Side-chain edits in a minibinder against a phosphotransferase system EIIB domain

A phenylalanine marks the site, near the start of a helix that runs from nonpolar side chains to polar ones and a pair of lysines. It belongs to the target, a bacterial phosphotransferase system EIIB component type 2/3 domain-containing protein.

Target sequence: MRIKSIMCCCGGGVGSSFIVQMNVESLLKKHGIEGVSVDHVSVSEISMHKVDLYVVGSDLAPFLKDKPRVVTLDNIMSMPELEEKPLAAFAAAEAE

Starting binder, a helical design of 89 residues: PSFREEQVYILLKNIVKKAGLPKEDYEEIADAIADDLSEFADRLDAGEDFEIAAQEAIDMFRRKIEEYKDEGSPKIVKAIRTFIELLQN

Predicted starting complex, target first:
Amino acid sequence: MRIKSIMCCCGGGVGSSFIVQMNVESLLKKHGIEGVSVDHVSVSEISMHKVDLYVVGSDLAPFLKDKPRVVTLDNIMSMPELEEKPLAAFAAAEAE
Amino acid sequence: PSFREEQVYILLKNIVKKAGLPKEDYEEIADAIADDLSEFADRLDAGEDFEIAAQEAIDMFRRKIEEYKDEGSPKIVKAIRTFIELLQN
Repeated sequence: MRIKSIMCCCGGGVGSSFIVQMNVESLLKKHGIEGVSVDHVSVSEISMHKVDLYVVGSDLAPFLKDKPRVVTLDNIMSMPELEEKPLAAFAAAEAE
Repeated sequence: PSFREEQVYILLKNIVKKAGLPKEDYEEIADAIADDLSEFADRLDAGEDFEIAAQEAIDMFRRKIEEYKDEGSPKIVKAIRTFIELLQN
């Protein structure tokens, strides 16, 4: 399947969730990936949203066990994590 | 552009939009604060705690607001206030 929607969240609050969103958008632009909606929400709301991919701080993983595609970030600014993990999720989805 | 440059570009774009400023104001806002946003991103990338880095950025930007108020730069002040609000929530 083609990922068309991404929801971002971090346990540090709305500000850090916004930073995760910005980093994902930056990655998509760097790799020329278009047509993907990226947003952020609070921790309390993340499980209520149905999107194709969740990108979250790793402390939030237990709340998203029932979701189909979850990327966890140990450091929301880590370039190696941002370069590897979301793109691997895109590739895995394409293989489905 | 480098990944950092792209991160700052996306941050600025969102700040300008959330501040209710037209896209045409991007260059003026970028000239004023892009380097400061890059420094904030660098601190987070180096592993600084988000709340600590955010508070340091807020303190610096509050001082910068006073500078821009004296110069009569209301669009820059509005953009900075918007970013501070994003960090505080």

All structures and binding outcomes here are computational estimates, and none has been measured. Each design is made from, and compared with, the best one so far, called the reference.

1. The binder changes from Q to T at position 7 (helix 1) and D to W at position 45 (helix 2). Q7 hydrogen-bonds to target N23, and D45 rests against target M77. Under these edits, predicted binding is worse. No reliable bound arrangement emerges. Threonine may be too short to reach target N23, or tryptophan too bulky for its place.

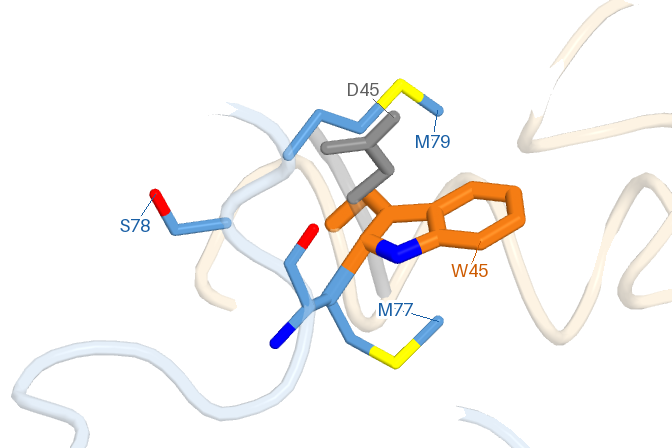
D to W at binder position 45 beside target M77, S78 and M79, with the old side chain gray, the new one orange and target residues blue. Dashes in these pictures mark polar contacts in a single prediction; the discussion ignores those that don't recur across predictions.

2. The edits are L to F at position 11 (helix 1) and L to R at position 87 (helix 4). L11 lies against target F18, while L87 only grazes target G15. The expected effect on affinity is strongly detrimental. The binder cannot be placed with confidence, so crowding by the ring and a poorly accommodated charge both remain conjectures.

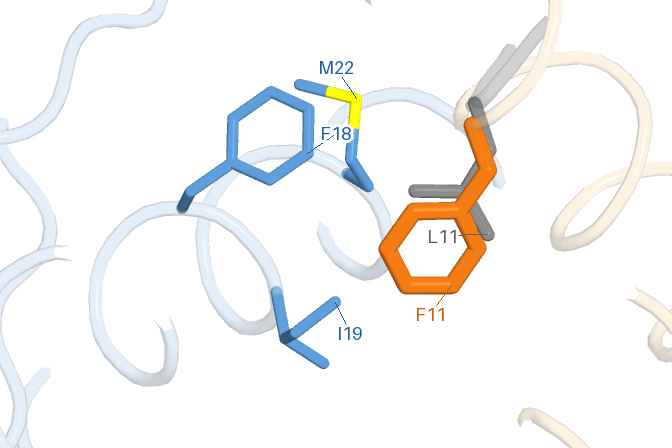
L to F at binder position 11, laid onto the reference pose, with target F18, I19 and M22.

3. A single edit, L to R at position 11, replaces the same leucine beside target F18. It makes predicted binding much weaker. There is no dependable model of the complex, but the loss belongs to this position alone. A charged group is probably costly to bury against so nonpolar a patch.

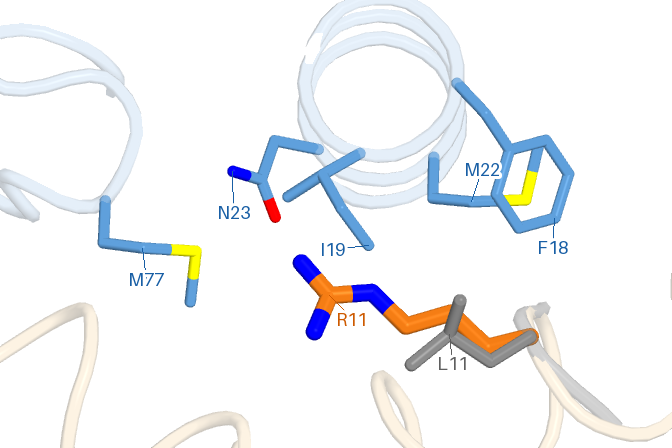
L to R at binder position 11, laid onto the reference pose, with target F18, I19, M22, N23 and M77.

4. This design combines E to N at position 6 (helix 1) with L to Q at position 87. E6 touches target S26 and forms a salt bridge with target K29; L87 skims target G15. Should these edits be adopted, the target is expected to be held more weakly. The binding geometry is uncertain. Asparagine cannot keep the salt bridge and glutamine makes position 87 polar, either of which could matter.

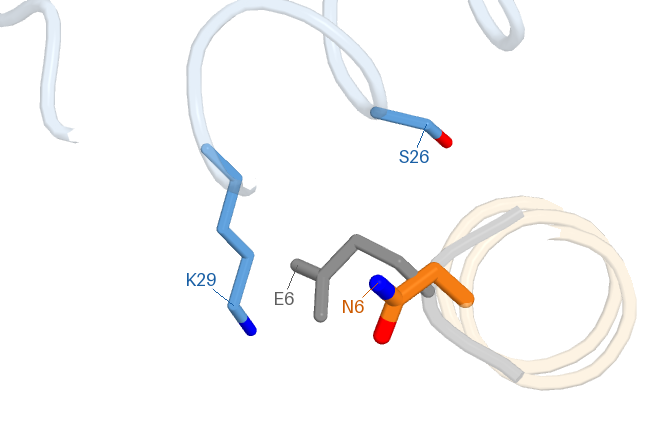
E to N at binder position 6, with target S26 and K29.

5. Helix 1 receives Y to E at position 9 and K to E at position 13. Y9 leans on target K29, and K13 has no lasting contact with the target. Under this pair, modelled binding is better, and the design becomes the reference. E9 forms a salt bridge with target K29, while E13 has no steady partner. A more negative helix face plausibly suits the target's lysines, though the two contributions are not separated.

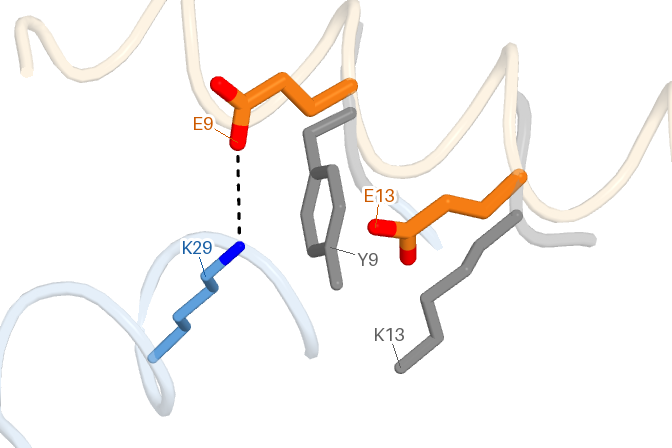
Y to E at binder position 9 and K to E at 13, with target K29.

6. The edit is E to I at position 6, where the glutamate now only brushes target S26, K29 and K30. The predicted effect on affinity is beneficial, and the edit is carried forward. I6 packs against all three, probably using the hydrocarbon stems of the lysines as a nonpolar surface. Elsewhere, binder N14 gains a hydrogen bond to target E25 and binder F40 meets target I19, while binder F3 and D45 ease away from target L27 and M77, respectively.

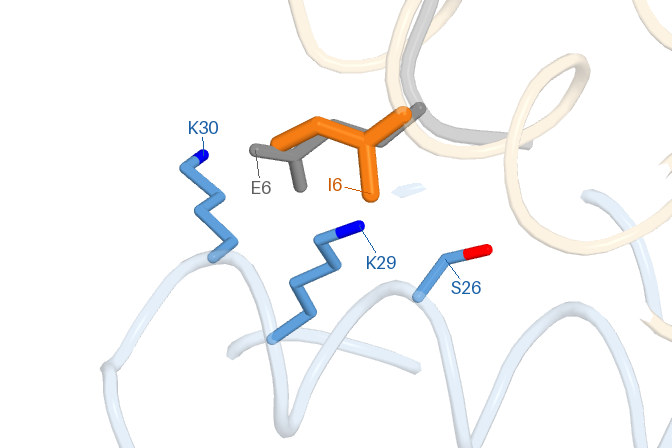
E to I at binder position 6, with target S26, K29 and K30.

7. The edits are L to K at position 11 and E to D at position 13. In the current reference, L11 contacts target F18 and M22, and E13 has a salt bridge to target K29. Together they make computed binding weaker. K11 keeps only target M22, D13 has no steady contact, and binder Q7 loses its hydrogen bond to target N23. Lysine likely covers the aromatic ring poorly, and aspartate may be too short for the bridge.

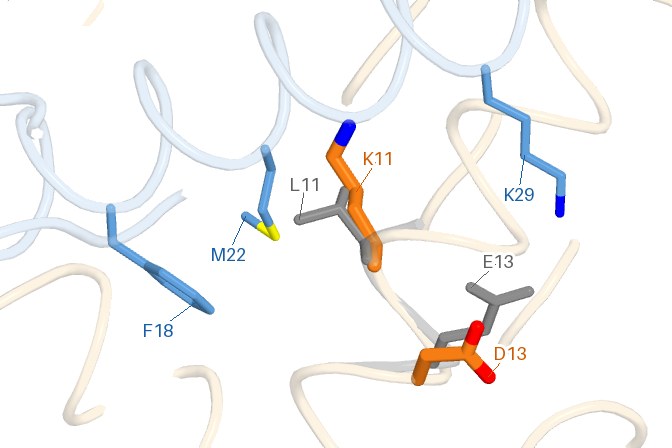
L to K at binder position 11 and E to D at 13, with target F18, M22 and K29.

8. The binder's last residue changes, N to Q at position 89, in a loop that lightly touches target V14 and G15. Should this edit be adopted, the target is predicted to be held about equally tightly, so the reference stays. Q89 settles against target V14, and binder F3 regains target L27. A contact from a presumably mobile chain end may be worth little.

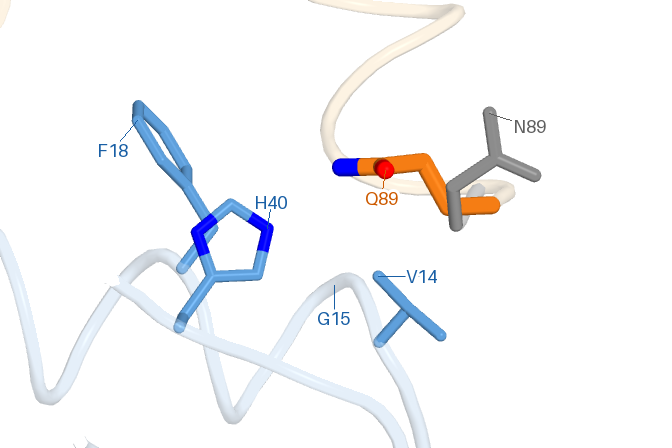
N to Q at binder position 89, with target V14, G15, F18 and H40.

9. Helix 1 takes F to T at position 3 and L to M at position 11. F3 sits against target S26, K30 and M79, and L11 against target F18 and M22. Under these edits, predicted binding is worse. T3 hydrogen-bonds to target K30 and keeps target M79, while M11 retains only target M22. The new hydrogen bond apparently does not repay the packing lost across the two positions.

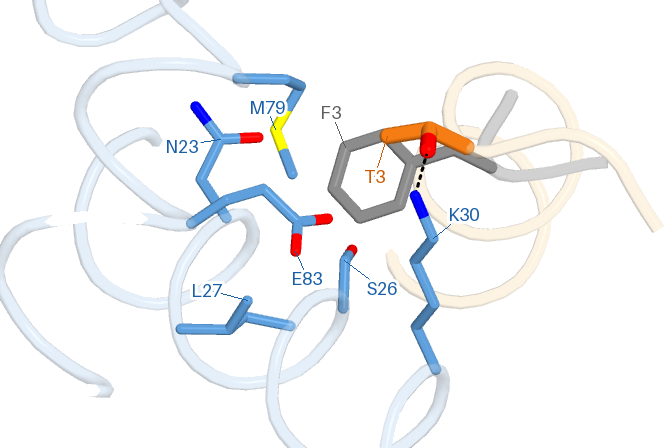
F to T at binder position 3, with target residues including S26, K30 and M79.

10. This design pairs Q to N at position 7 with L to Y at position 87. Q7 supplies the hydrogen bond to target N23, and L87 scarcely meets target G15. The computed effect on affinity is severely detrimental. No trustworthy placement of the binder results. The shorter amide may miss its partner, or tyrosine may fit badly in helix 4.

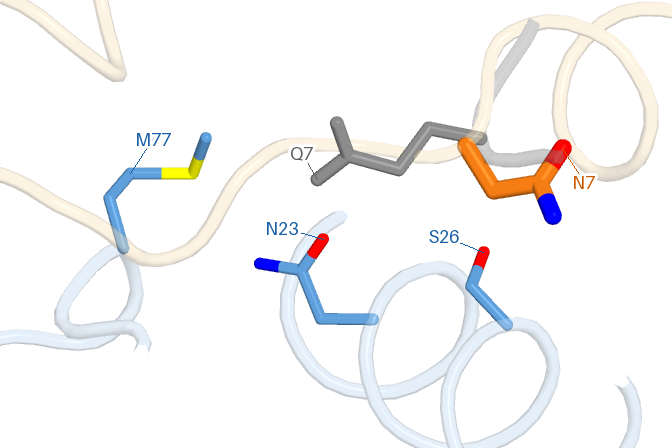
Q to N at binder position 7, laid onto the reference pose, with target N23, S26 and M77.

11. The edits are F to M at position 3 and F to Y at position 83 (helix 4). F3 contacts target S26, K30 and M79, whereas F83 just reaches target F18. The pair makes modelled binding weaker. M3 lies against target S26, L27 and M79, Y83 has no stable target contact, and binder F40 loses target I19. Methionine may be a poor substitute for the flat ring, or the added hydroxyl may disturb nearby packing.

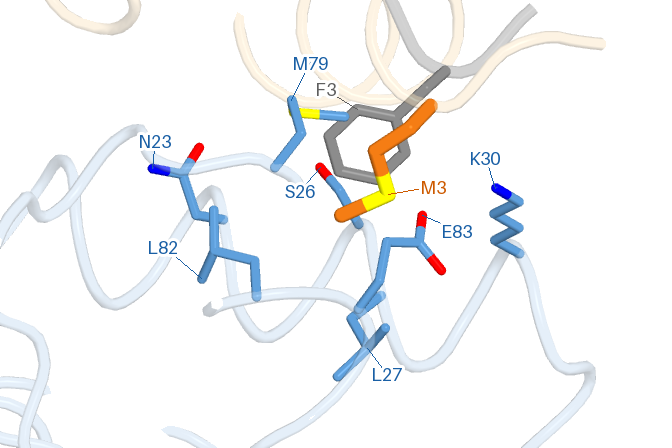
F to M at binder position 3, with target residues including S26, L27, K30 and M79.

12. Helix 2 receives A to L at position 41 and D to E at position 45. Both old residues make only marginal contact with target M77. With these edits adopted, the target is expected to be held far more tightly, and this design is the new reference. L41 reaches target M22 and binder L44 gains target I19, while E45 remains marginal. Leucine filling space beside the nonpolar patch is the likelier explanation, although neither edit is tested alone.

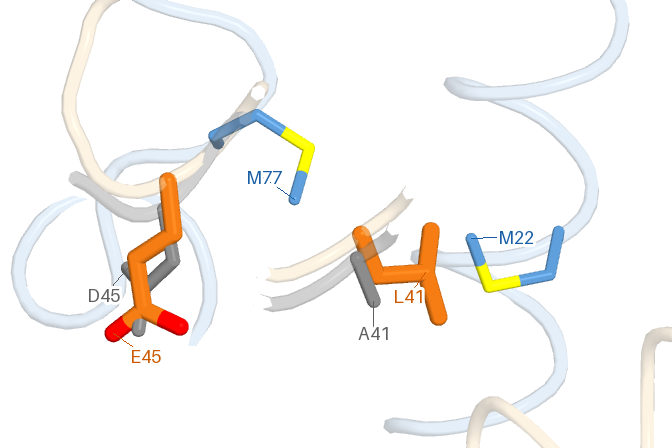
A to L at binder position 41 and D to E at 45, with target M22 and M77.

13. The edits are N to I at position 14 (helix 1) and F to V at position 40 (helix 2). N14 touches target F18 and hydrogen-bonds to target Q21 and E25; F40 rests on target I19. Under these edits, computed binding is worse. I14 packs against target F18 and M22, but its side chain cannot hydrogen-bond, and V40 has no steady target contact. New contacts elsewhere, including binder F50 with target I76, seem not to compensate.

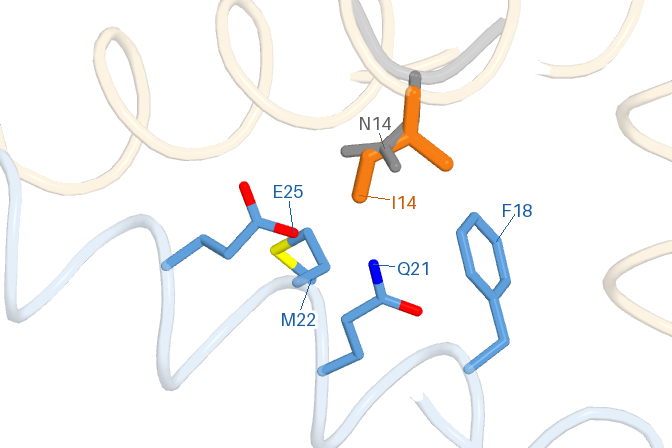
N to I at binder position 14, with target F18, Q21, M22 and E25.

14. This design has L to A at position 41 and L to P at position 86 (helix 4). The leucines contact target M22 and F18, respectively. The predicted effect on affinity is strongly detrimental. A41 touches target M77 instead, and P86 makes a backbone hydrogen bond with target G15. Binder Q7, N14 and F40 also lose contacts. Reduced cover of the nonpolar patch probably contributes, and proline may distort its helix.

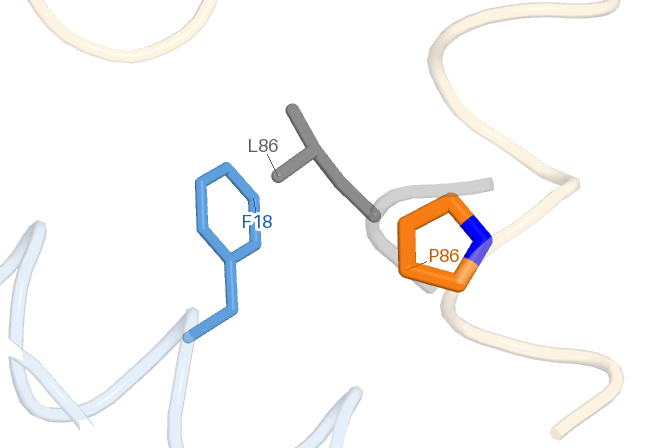
L to P at binder position 86, with target F18.

15. The edits are I to N at position 10 (helix 1) and F to V at position 50 (helix 3). I10 lies across target M22, E25 and S26, and F50 across target G15, S16 and I19. They make predicted binding weaker. N10 hydrogen-bonds to target E25 and the backbone of target M22, V50 keeps only target S16, and binder E9 loses its salt bridge. Hydrogen bonds that must compete with water may be a poor exchange for buried nonpolar surface.

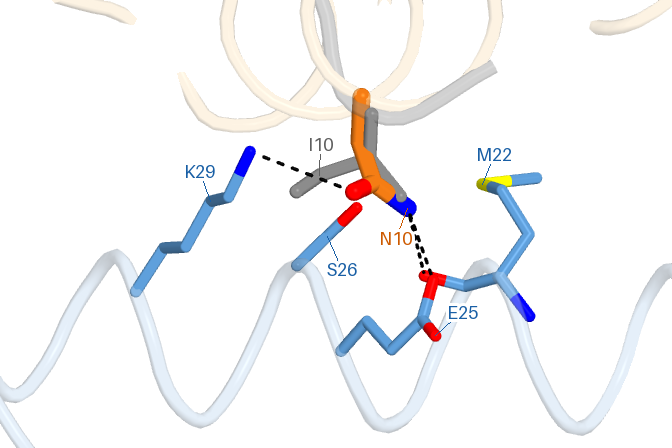
I to N at binder position 10, with target M22, E25, S26 and K29.

16. The edits are F to N at position 3 and I to R at position 10. F3 meets target S26, K30 and M79, and I10 meets target M22, E25 and S26. Should both be adopted, the target is predicted to be held much more weakly. N3 hydrogen-bonds to target K30 and R10 forms a salt bridge with target E25, but both lose target S26, and binder N14 loses its bond to target Q21. Close nonpolar fit appears to count for more here than added polar pairs.

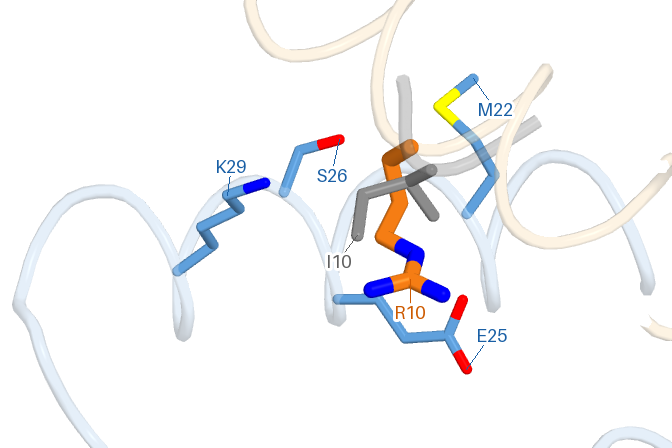
I to R at binder position 10, with target M22, E25, S26 and K29.

The best design overall is design 12, which differs from the start by I6, E9, E13, L41 and E45. It is predicted to bind far better than the start, and its interface is modelled with confidence.

Final sequence: PSFREIQVEILLENIVKKAGLPKEDYEEIADAIADDLSEFLDRLEAGEDFEIAAQEAIDMFRRKIEEYKDEGSPKIVKAIRTFIELLQN

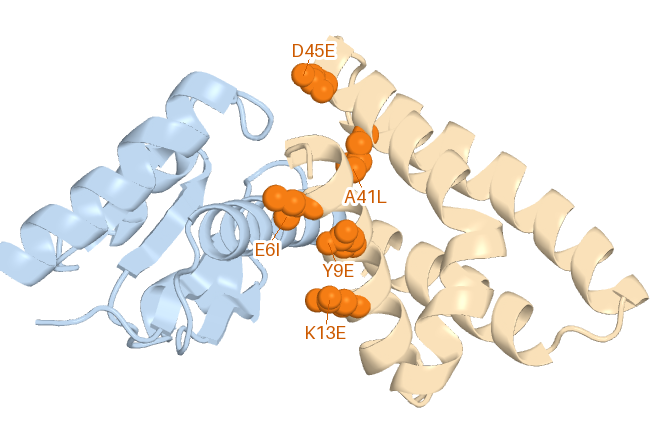
The whole final complex, with the target pale blue, the binder pale orange and side chains that differ from the start as orange spheres.

The predictions favor a binder that covers target F18, I19 and M22 with sizeable nonpolar side chains, here binder I10, L11, F40, L41, L44, F50 and L86. Further along the site, they favor an aromatic ring at binder position 3 and isoleucine at 6, against target S26 and the nearby lysines. Polar residues suit the border: binder Q7 pairs with target N23, binder N14 with target Q21 and E25, and binder E9 and E13 with target K29.

The predictions disfavor positive charge at binder position 11, polar replacements at 3, 10 and 87, shorter side chains at 7, 40, 41 and 50, and proline at 86. Of these preferences, only those for isoleucine at 6 and against arginine at 11 rest on single edits; the rest are inferred from paired edits and modelled contacts.